Engineer: The target is an ASCH domain-containing protein from the Terrabacteria group, possibly one domain of it: MVAINFKAQFADAVASGKKRQTIRKRSKKTPSPGQTLQLYTGQRTKSSRLLKEMTCLTVQDVVITDDSLIDELVLTLDGKRSLFTEARAIALADGFDSLASMRDFFKDLYGLPFEGVLIRW

The starting nanobody, numbered sequentially along the chain, is: QVQLQESGGGLVQAGGSLRLSCAASAASLSDYVMGWYRQAPGKERAAAAAALPNGITFAADSVKGRFTISRDNAKNTVYLQMNSLKPEDTAVYYCAAFDLFRGFEYYWGQGTQVTVSS

Computed backbone of the complex, before any changes:
Amino acid sequence: MVAINFKAQFADAVASGKKRQTIRKRSKKTPSPGQTLQLYTGQRTKSSRLLKEMTCLTVQDVVITDDSLIDELVLTLDGKRSLFTEARAIALADGFDSLASMRDFFKDLYGLPFEGVLIRW
Amino acid sequence: QVQLQESGGGLVQAGGSLRLSCAASAASLSDYVMGWYRQAPGKERAAAAAALPNGITFAADSVKGRFTISRDNAKNTVYLQMNSLKPEDTAVYYCAAFDLFRGFEYYWGQGTQVTVSS
Repeated sequence: MVAINFKAQFADAVASGKKRQTIRKRSKKTPSPGQTLQLYTGQRTKSSRLLKEMTCLTVQDVVITDDSLIDELVLTLDGKRSLFTEARAIALADGFDSLASMRDFFKDLYGLPFEGVLIRW
Repeated sequence: QVQLQESGGGLVQAGGSLRLSCAASAASLSDYVMGWYRQAPGKERAAAAAALPNGITFAADSVKGRFTISRDNAKNTVYLQMNSLKPEDTAVYYCAAFDLFRGFEYYWGQGTQVTVSS
């Protein structure tokens, strides 16, 4: 059983089932396919709330880079570069308004290139 | 476009077995994760078992050792063998397909009811 915390801005989409994925840094707590996921918001606070329990479907390697020549994000899944339209769809599915907002989010928090995992349930 | 049709649901006594089948109509499923999801009354639809394109399979923690997924790519068909059934396995079971690289939505079957009586 693996706990995953979500920022308040994503909590409603997770609870409704509209958001069924998240991009995270790889760690020893990274889930495996088939494991139970406990999806929380406000973890480590008095307002901690379990949004739902789900089953981990897939865990894919993800690399996010900034292509300075075209001022666009490049996204790679399991070593395969995504087309622009595919990367935009991933950003929308992850709860961002655009590919640019996902780029800025990861750039500001972690810097680019970002290496991690795309977890789906 | 993938269209999925489930069969094999029904009523069974606790301890019994059922085998679900899912026929897919698509040109190729080589890049698809194929799986069985279930939704019990008042619960979220969640994966019970899945088969990856490379032949690796898994089952959710709640059904490990009891449920086995298999796929026959030549027939575009996925099977779920359910053994040692319990009343808590009562749910609508959905076949699902998901393309690992190009799919960001799941394709769903219509669902088949499985009812396990005590």

Analyst: All structures and binding effects here are computed, and experiments would be needed to confirm them.

Engineer: The first design is F58S. In the nanobody's CDR2, F58 rests against the target's P33, G34 and L57. What does serine do there?

Analyst: It ranks worse than the starting sequence, our baseline, and cannot be placed on the target with confidence. A small polar side chain probably leaves this nonpolar patch uncovered.

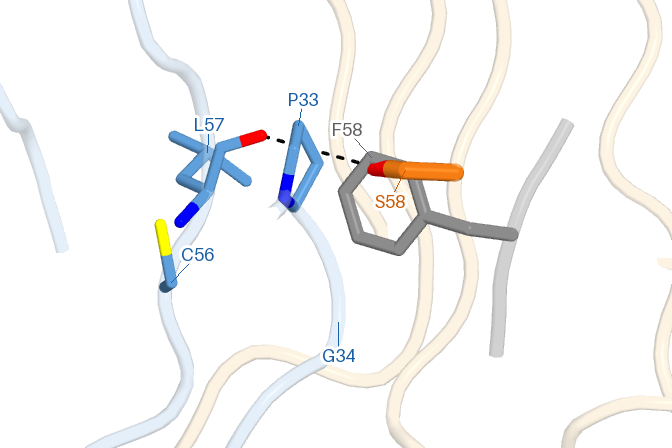
F58S near target P33, G34 and L57, with the old side chain gray, the new one orange and target residues blue. Throughout, dashed lines are the polar contacts of just the one model drawn; a bond that most other predictions lack is treated as absent in the text.

Engineer: What about G103S in CDR3, where the glycine only grazes target R120?

Analyst: Predicted binding is weaker, and the pose is uncertain. So little contact does not explain that. Glycine can adopt backbone angles that are difficult for serine, and the loop may need them.

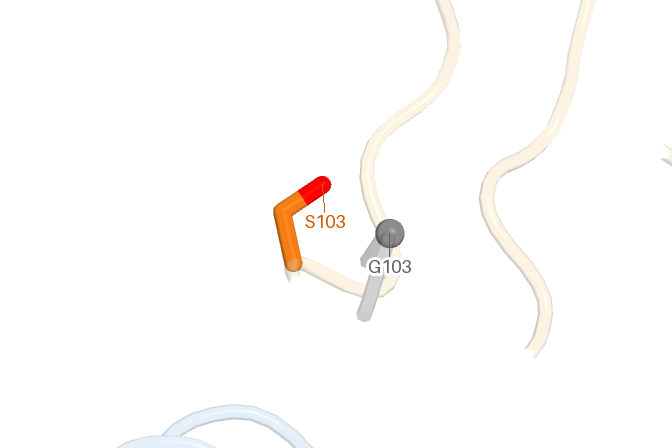
G103S, with no target residue close enough to draw.

Engineer: Next door, F104 lies against A89 and I90 on a target helix. How does F104I fare?

Analyst: Computed binding goes down, with no reliable pose to inspect. Isoleucine is still hydrophobic, so the reach or flat face of the ring may be what matters.

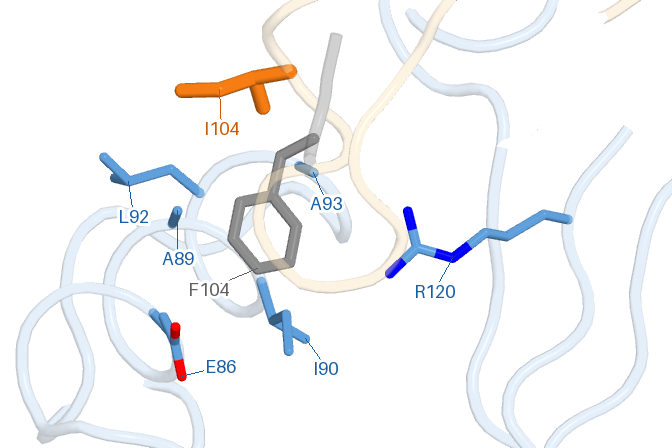
F104I with target residues including A89, I90 and R120.

Engineer: F98, also in CDR3, leans on target R120. Suppose we take F98Q.

Analyst: That design is predicted to bind worse, and its position on the target is unclear. A phenyl ring can lie along an arginine side chain, and a flexible polar amide is probably a poor substitute.

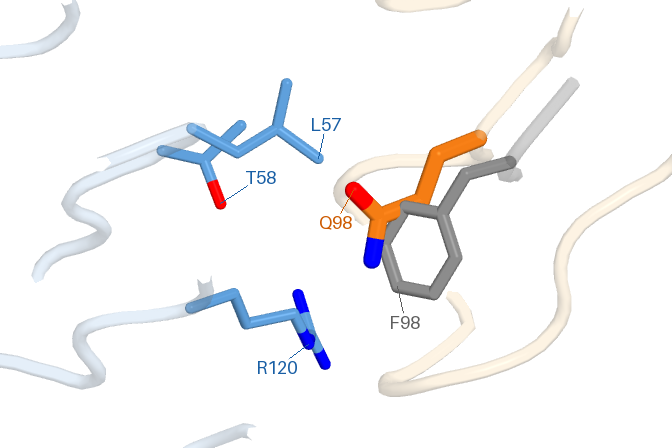
F98Q beside target L57, T58 and R120.

Engineer: Back to F58 and its contacts with target P33, G34 and L57. What happens with F58I?

Analyst: It is predicted to bind more tightly and becomes the baseline. Isoleucine keeps P33 and L57 but lets go of G34. Elsewhere, nanobody Y37 gains a hydrogen bond to the backbone of target W121, the backbone of nanobody D99 bonds to target R120, and nanobody W108 meets target R20. Some contacts disappear, including the backbone bond from nanobody D61 to target G34. Taken with serine, this suggests the position needs nonpolar bulk, and that a more compact shape lets the interface settle differently.

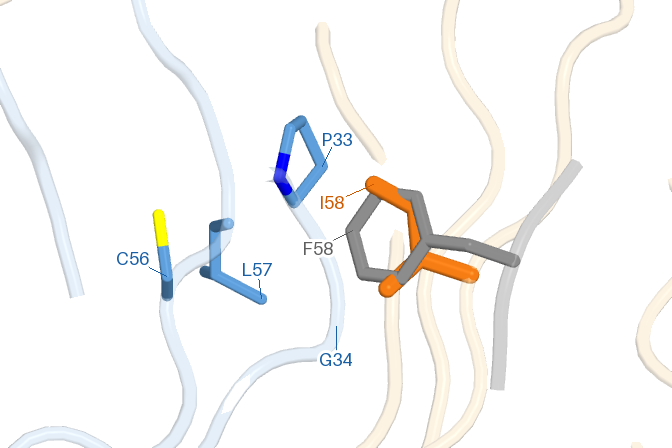
F58I next to target P33, G34 and L57.

Engineer: With I58 in place, F98 touches target L57, T58 and R120. How does F98N compare?

Analyst: It ranks far worse and yields no trustworthy pose. As with glutamine, an amide likely cannot replace the ring's broad nonpolar surface.

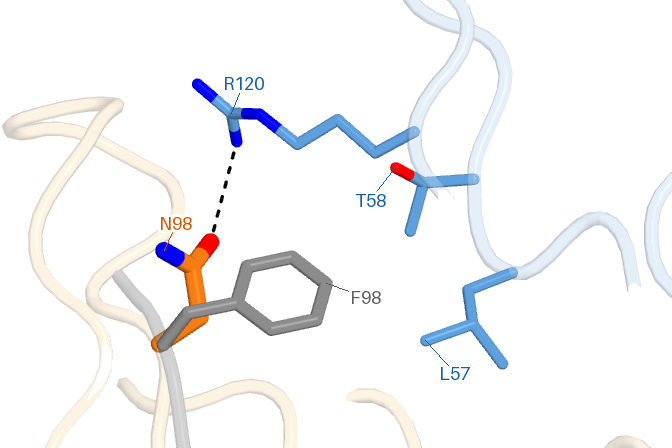
F98N with target L57, T58 and R120.

Engineer: Y106 in CDR3 sits against target R20 and hydrogen bonds to the backbone of target W121. What does Y106F do?

Analyst: Predicted binding is about the same, so the baseline keeps tyrosine. Phenylalanine loses the hydrogen bond and only brushes R20. The contacts of nanobody F98 with target R120 and nanobody W108 with R20 also go. The hydroxyl appears dispensable, perhaps because bonding to water is nearly as favorable as bonding to the target.

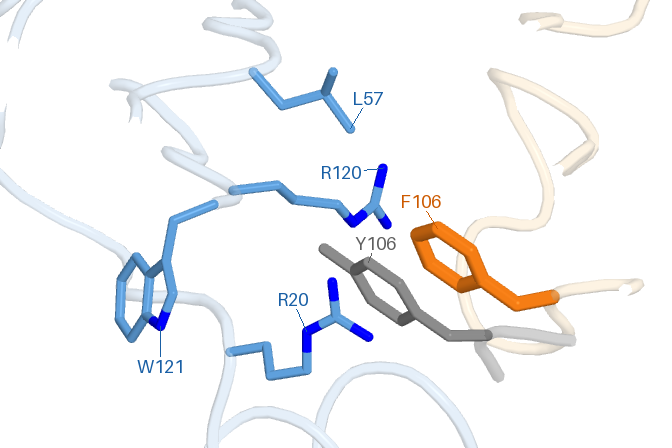
Y106F among target R20, L57, R120 and W121.

Engineer: A50 in CDR2 makes only faint contact with target L57. And A50S?

Analyst: Computed binding drops sharply, and no dependable pose emerges. That faint contact cannot account for it. The hydroxyl might sit in a tight nonpolar space without a bonding partner.

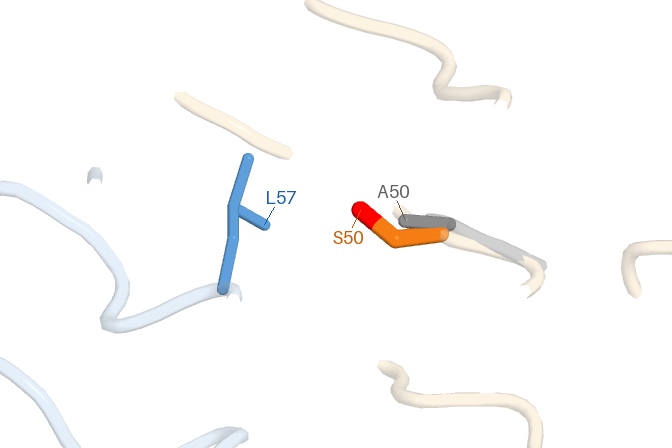
A50S near target L57, with the variant laid onto the earlier design's pose.

Engineer: D99 in CDR3 hydrogen bonds to target R120 through its backbone. What comes of D99H?

Analyst: This one ranks better, so H99 joins I58 in the baseline. The backbone bond stays, while nanobody L100 loses its contact with target T58. The contacts offer no clear reason for the gain. Removing a negative charge or changing the loop's preferred shape could contribute.

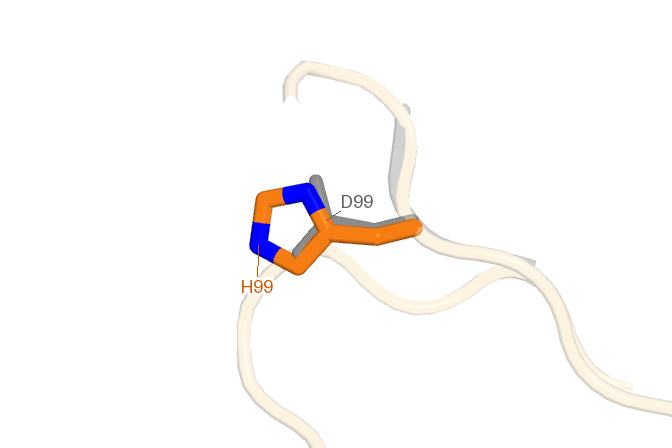
D99H, with no target residue near enough to be shown.

Engineer: R102 in CDR3 lies against target E86. How does R102Y do?

Analyst: It is predicted to bind more weakly, so arginine stays. Tyrosine touches target T85, E86 and A89 and hydrogen bonds to T85, while several contacts shift elsewhere. Losing the positive charge beside E86 may cost something in this setting, despite the added contacts.

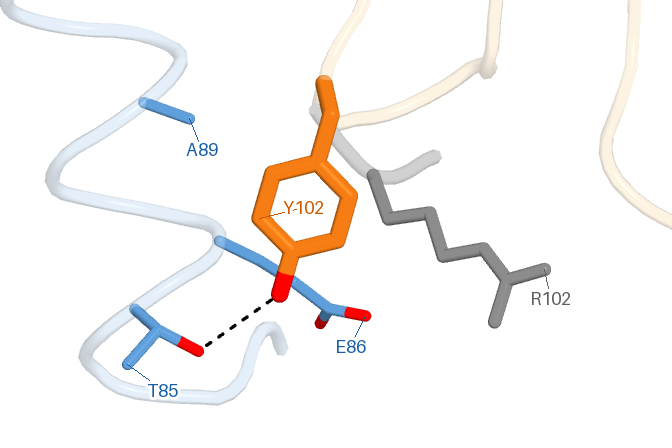
R102Y beside target T85, E86 and A89.

Engineer: Its neighbor F101 rests on target L77 and K80. What about F101Y?

Analyst: Computed binding goes up, and Y101 is carried forward with I58 and H99. Tyrosine touches the same two residues, so no new contact explains the improvement. Plausibly the ring preserves the packing while the hydroxyl suits the polar surroundings of the lysine.

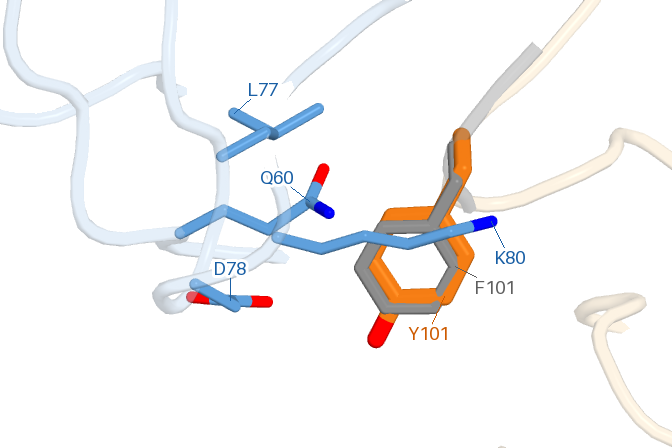
F101Y with target Q60, L77, D78 and K80.

Engineer: On this baseline R102 still touches target E86. What does R102Y give alongside Y101?

Analyst: The ranking is essentially unchanged, and we keep arginine. Tyrosine now lies against E86 without the bond to T85, and nanobody Y101 picks up target D78. The positive charge therefore does not seem essential. The cost of this mutation apparently depends on the neighboring residue.

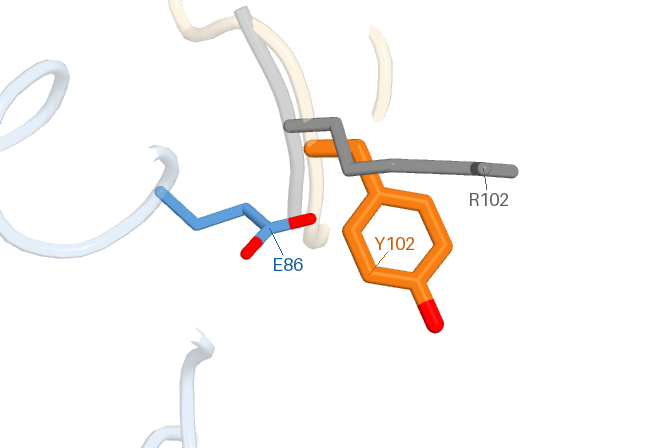
R102Y next to target E86.

Engineer: Y101 covers target L77 and K80. How does Y101D turn out?

Analyst: Predicted binding is much weaker. Aspartate forms a salt bridge with K80 but gives up the ring's packing on both residues. Other contacts rearrange, and nanobody Y106 loses its bond to target W121. One charge pair probably cannot repay the lost nonpolar surface, especially with the target's acidic D78 nearby.

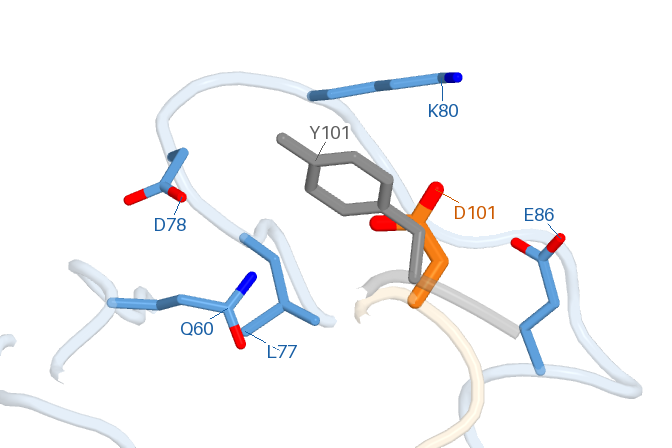
Y101D among target Q60, L77, D78, K80 and E86.

Engineer: Returning to F98, which contacts target L57, T58 and R120, what does F98Y change?

Analyst: It is predicted to bind far worse. The ring still meets L57 and R120, and tyrosine hydrogen bonds to T58, but nanobody Y37 loses touch with L57. The hydroxyl may crowd the site or be costly to strip of water. All three replacements here add polarity, which suggests a preference for a wholly nonpolar side chain.

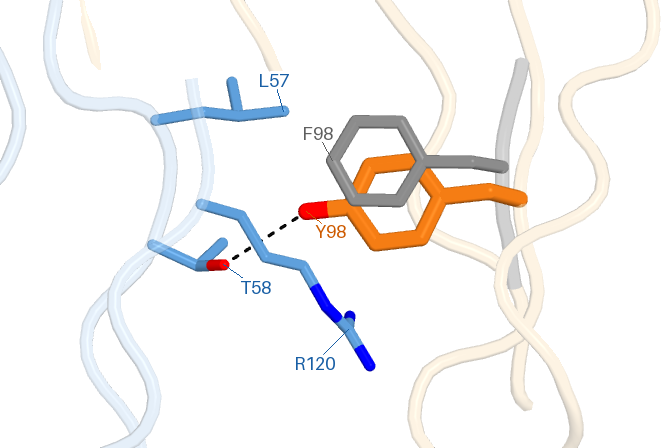
F98Y against target L57, T58 and R120.

Engineer: In CDR1, V33 just skims target T58. What is the effect of V33P?

Analyst: The design ranks much worse, and its placement is unresolved. The marginal contact is an unlikely cause. Proline restricts the backbone and lacks an amide hydrogen, so it may distort the nanobody itself.

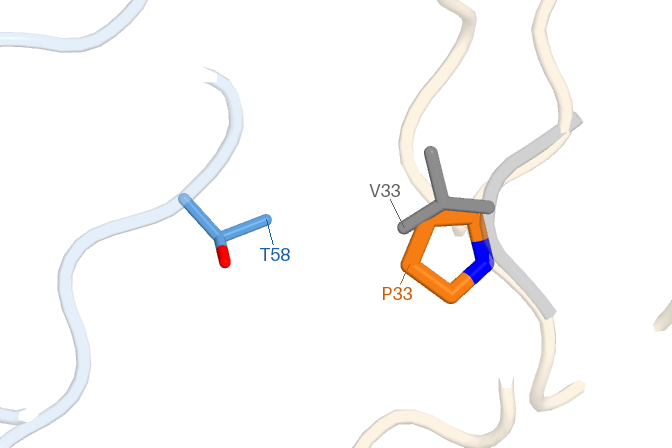
V33P near target T58.

Engineer: Y106 still touches target R20 and bonds to the backbone of target W121. What about Y106L?

Analyst: Predicted binding is stronger, making this the baseline. Leucine keeps R20 without the hydrogen bond. Nanobody D31 gains a salt bridge with target K80, and nanobody A47 and D61 regain contacts with target T55 and G34, while some packing on target L57 and T58 is lost. Since phenylalanine made little difference, the benefit probably comes from replacing the ring with a smaller nonpolar group that lets the nanobody reseat.

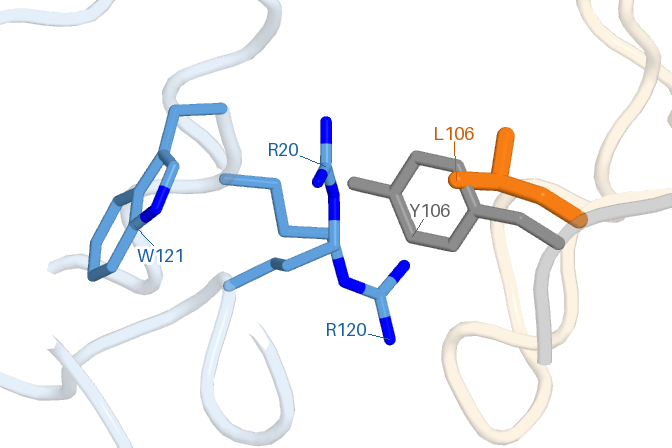
Y106L with target R20, R120 and W121.

Engineer: Which design comes out best overall?

Analyst: The one carrying F58I+D99H+F101Y+Y106L. It ranks far better than the start, although confidence in its modelled interface is only moderate. Its sequence is: QVQLQESGGGLVQAGGSLRLSCAASAASLSDYVMGWYRQAPGKERAAAAAALPNGITIAADSVKGRFTISRDNAKNTVYLQMNSLKPEDTAVYYCAAFHLYRGFELYWGQGTQVTVSS

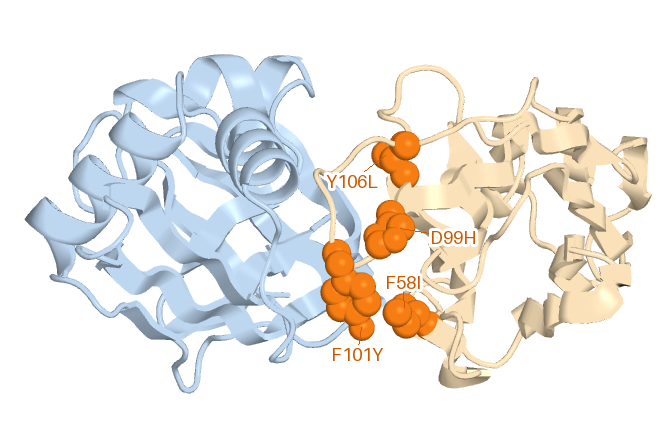
The final complex, with the target pale blue, the nanobody pale orange and the mutated side chains as orange spheres.

Engineer: So what does this target want from a binder?

Analyst: The predictions favor an interface led by CDR3. That means phenylalanine at 98 against target L57, an aromatic ring at 101 against target K80, preferably tyrosine, and phenylalanine at 104. That last ring starts on target A89 and I90 but ends among R20, Q21, R120 and W121, so its exact seat is uncertain. Compact hydrophobic side chains do best at 58, beside target P33, and at 106, beside target R20. Histidine is favored over aspartate at 99. Arginine at 102 pairs with target E86, though tyrosine does about as well when Y101 is present.

In the final model, the backbone of nanobody L100 bonds to target Q60 and R120, and nanobody D31 pairs with target K80. The framework helps too, with E44 on target K52, A47 and A60 on target T55, and D61 on target G34. Those positions were never mutated, so their importance is untested.

The predictions argue against polar replacements at 58 and 98, aspartate at 101 and isoleucine at 104. They also favor keeping V33, A50 and G103, despite their minimal contact with the target. A new hydrogen bond or salt bridge is not enough reason to give up a well-fitting nonpolar side chain.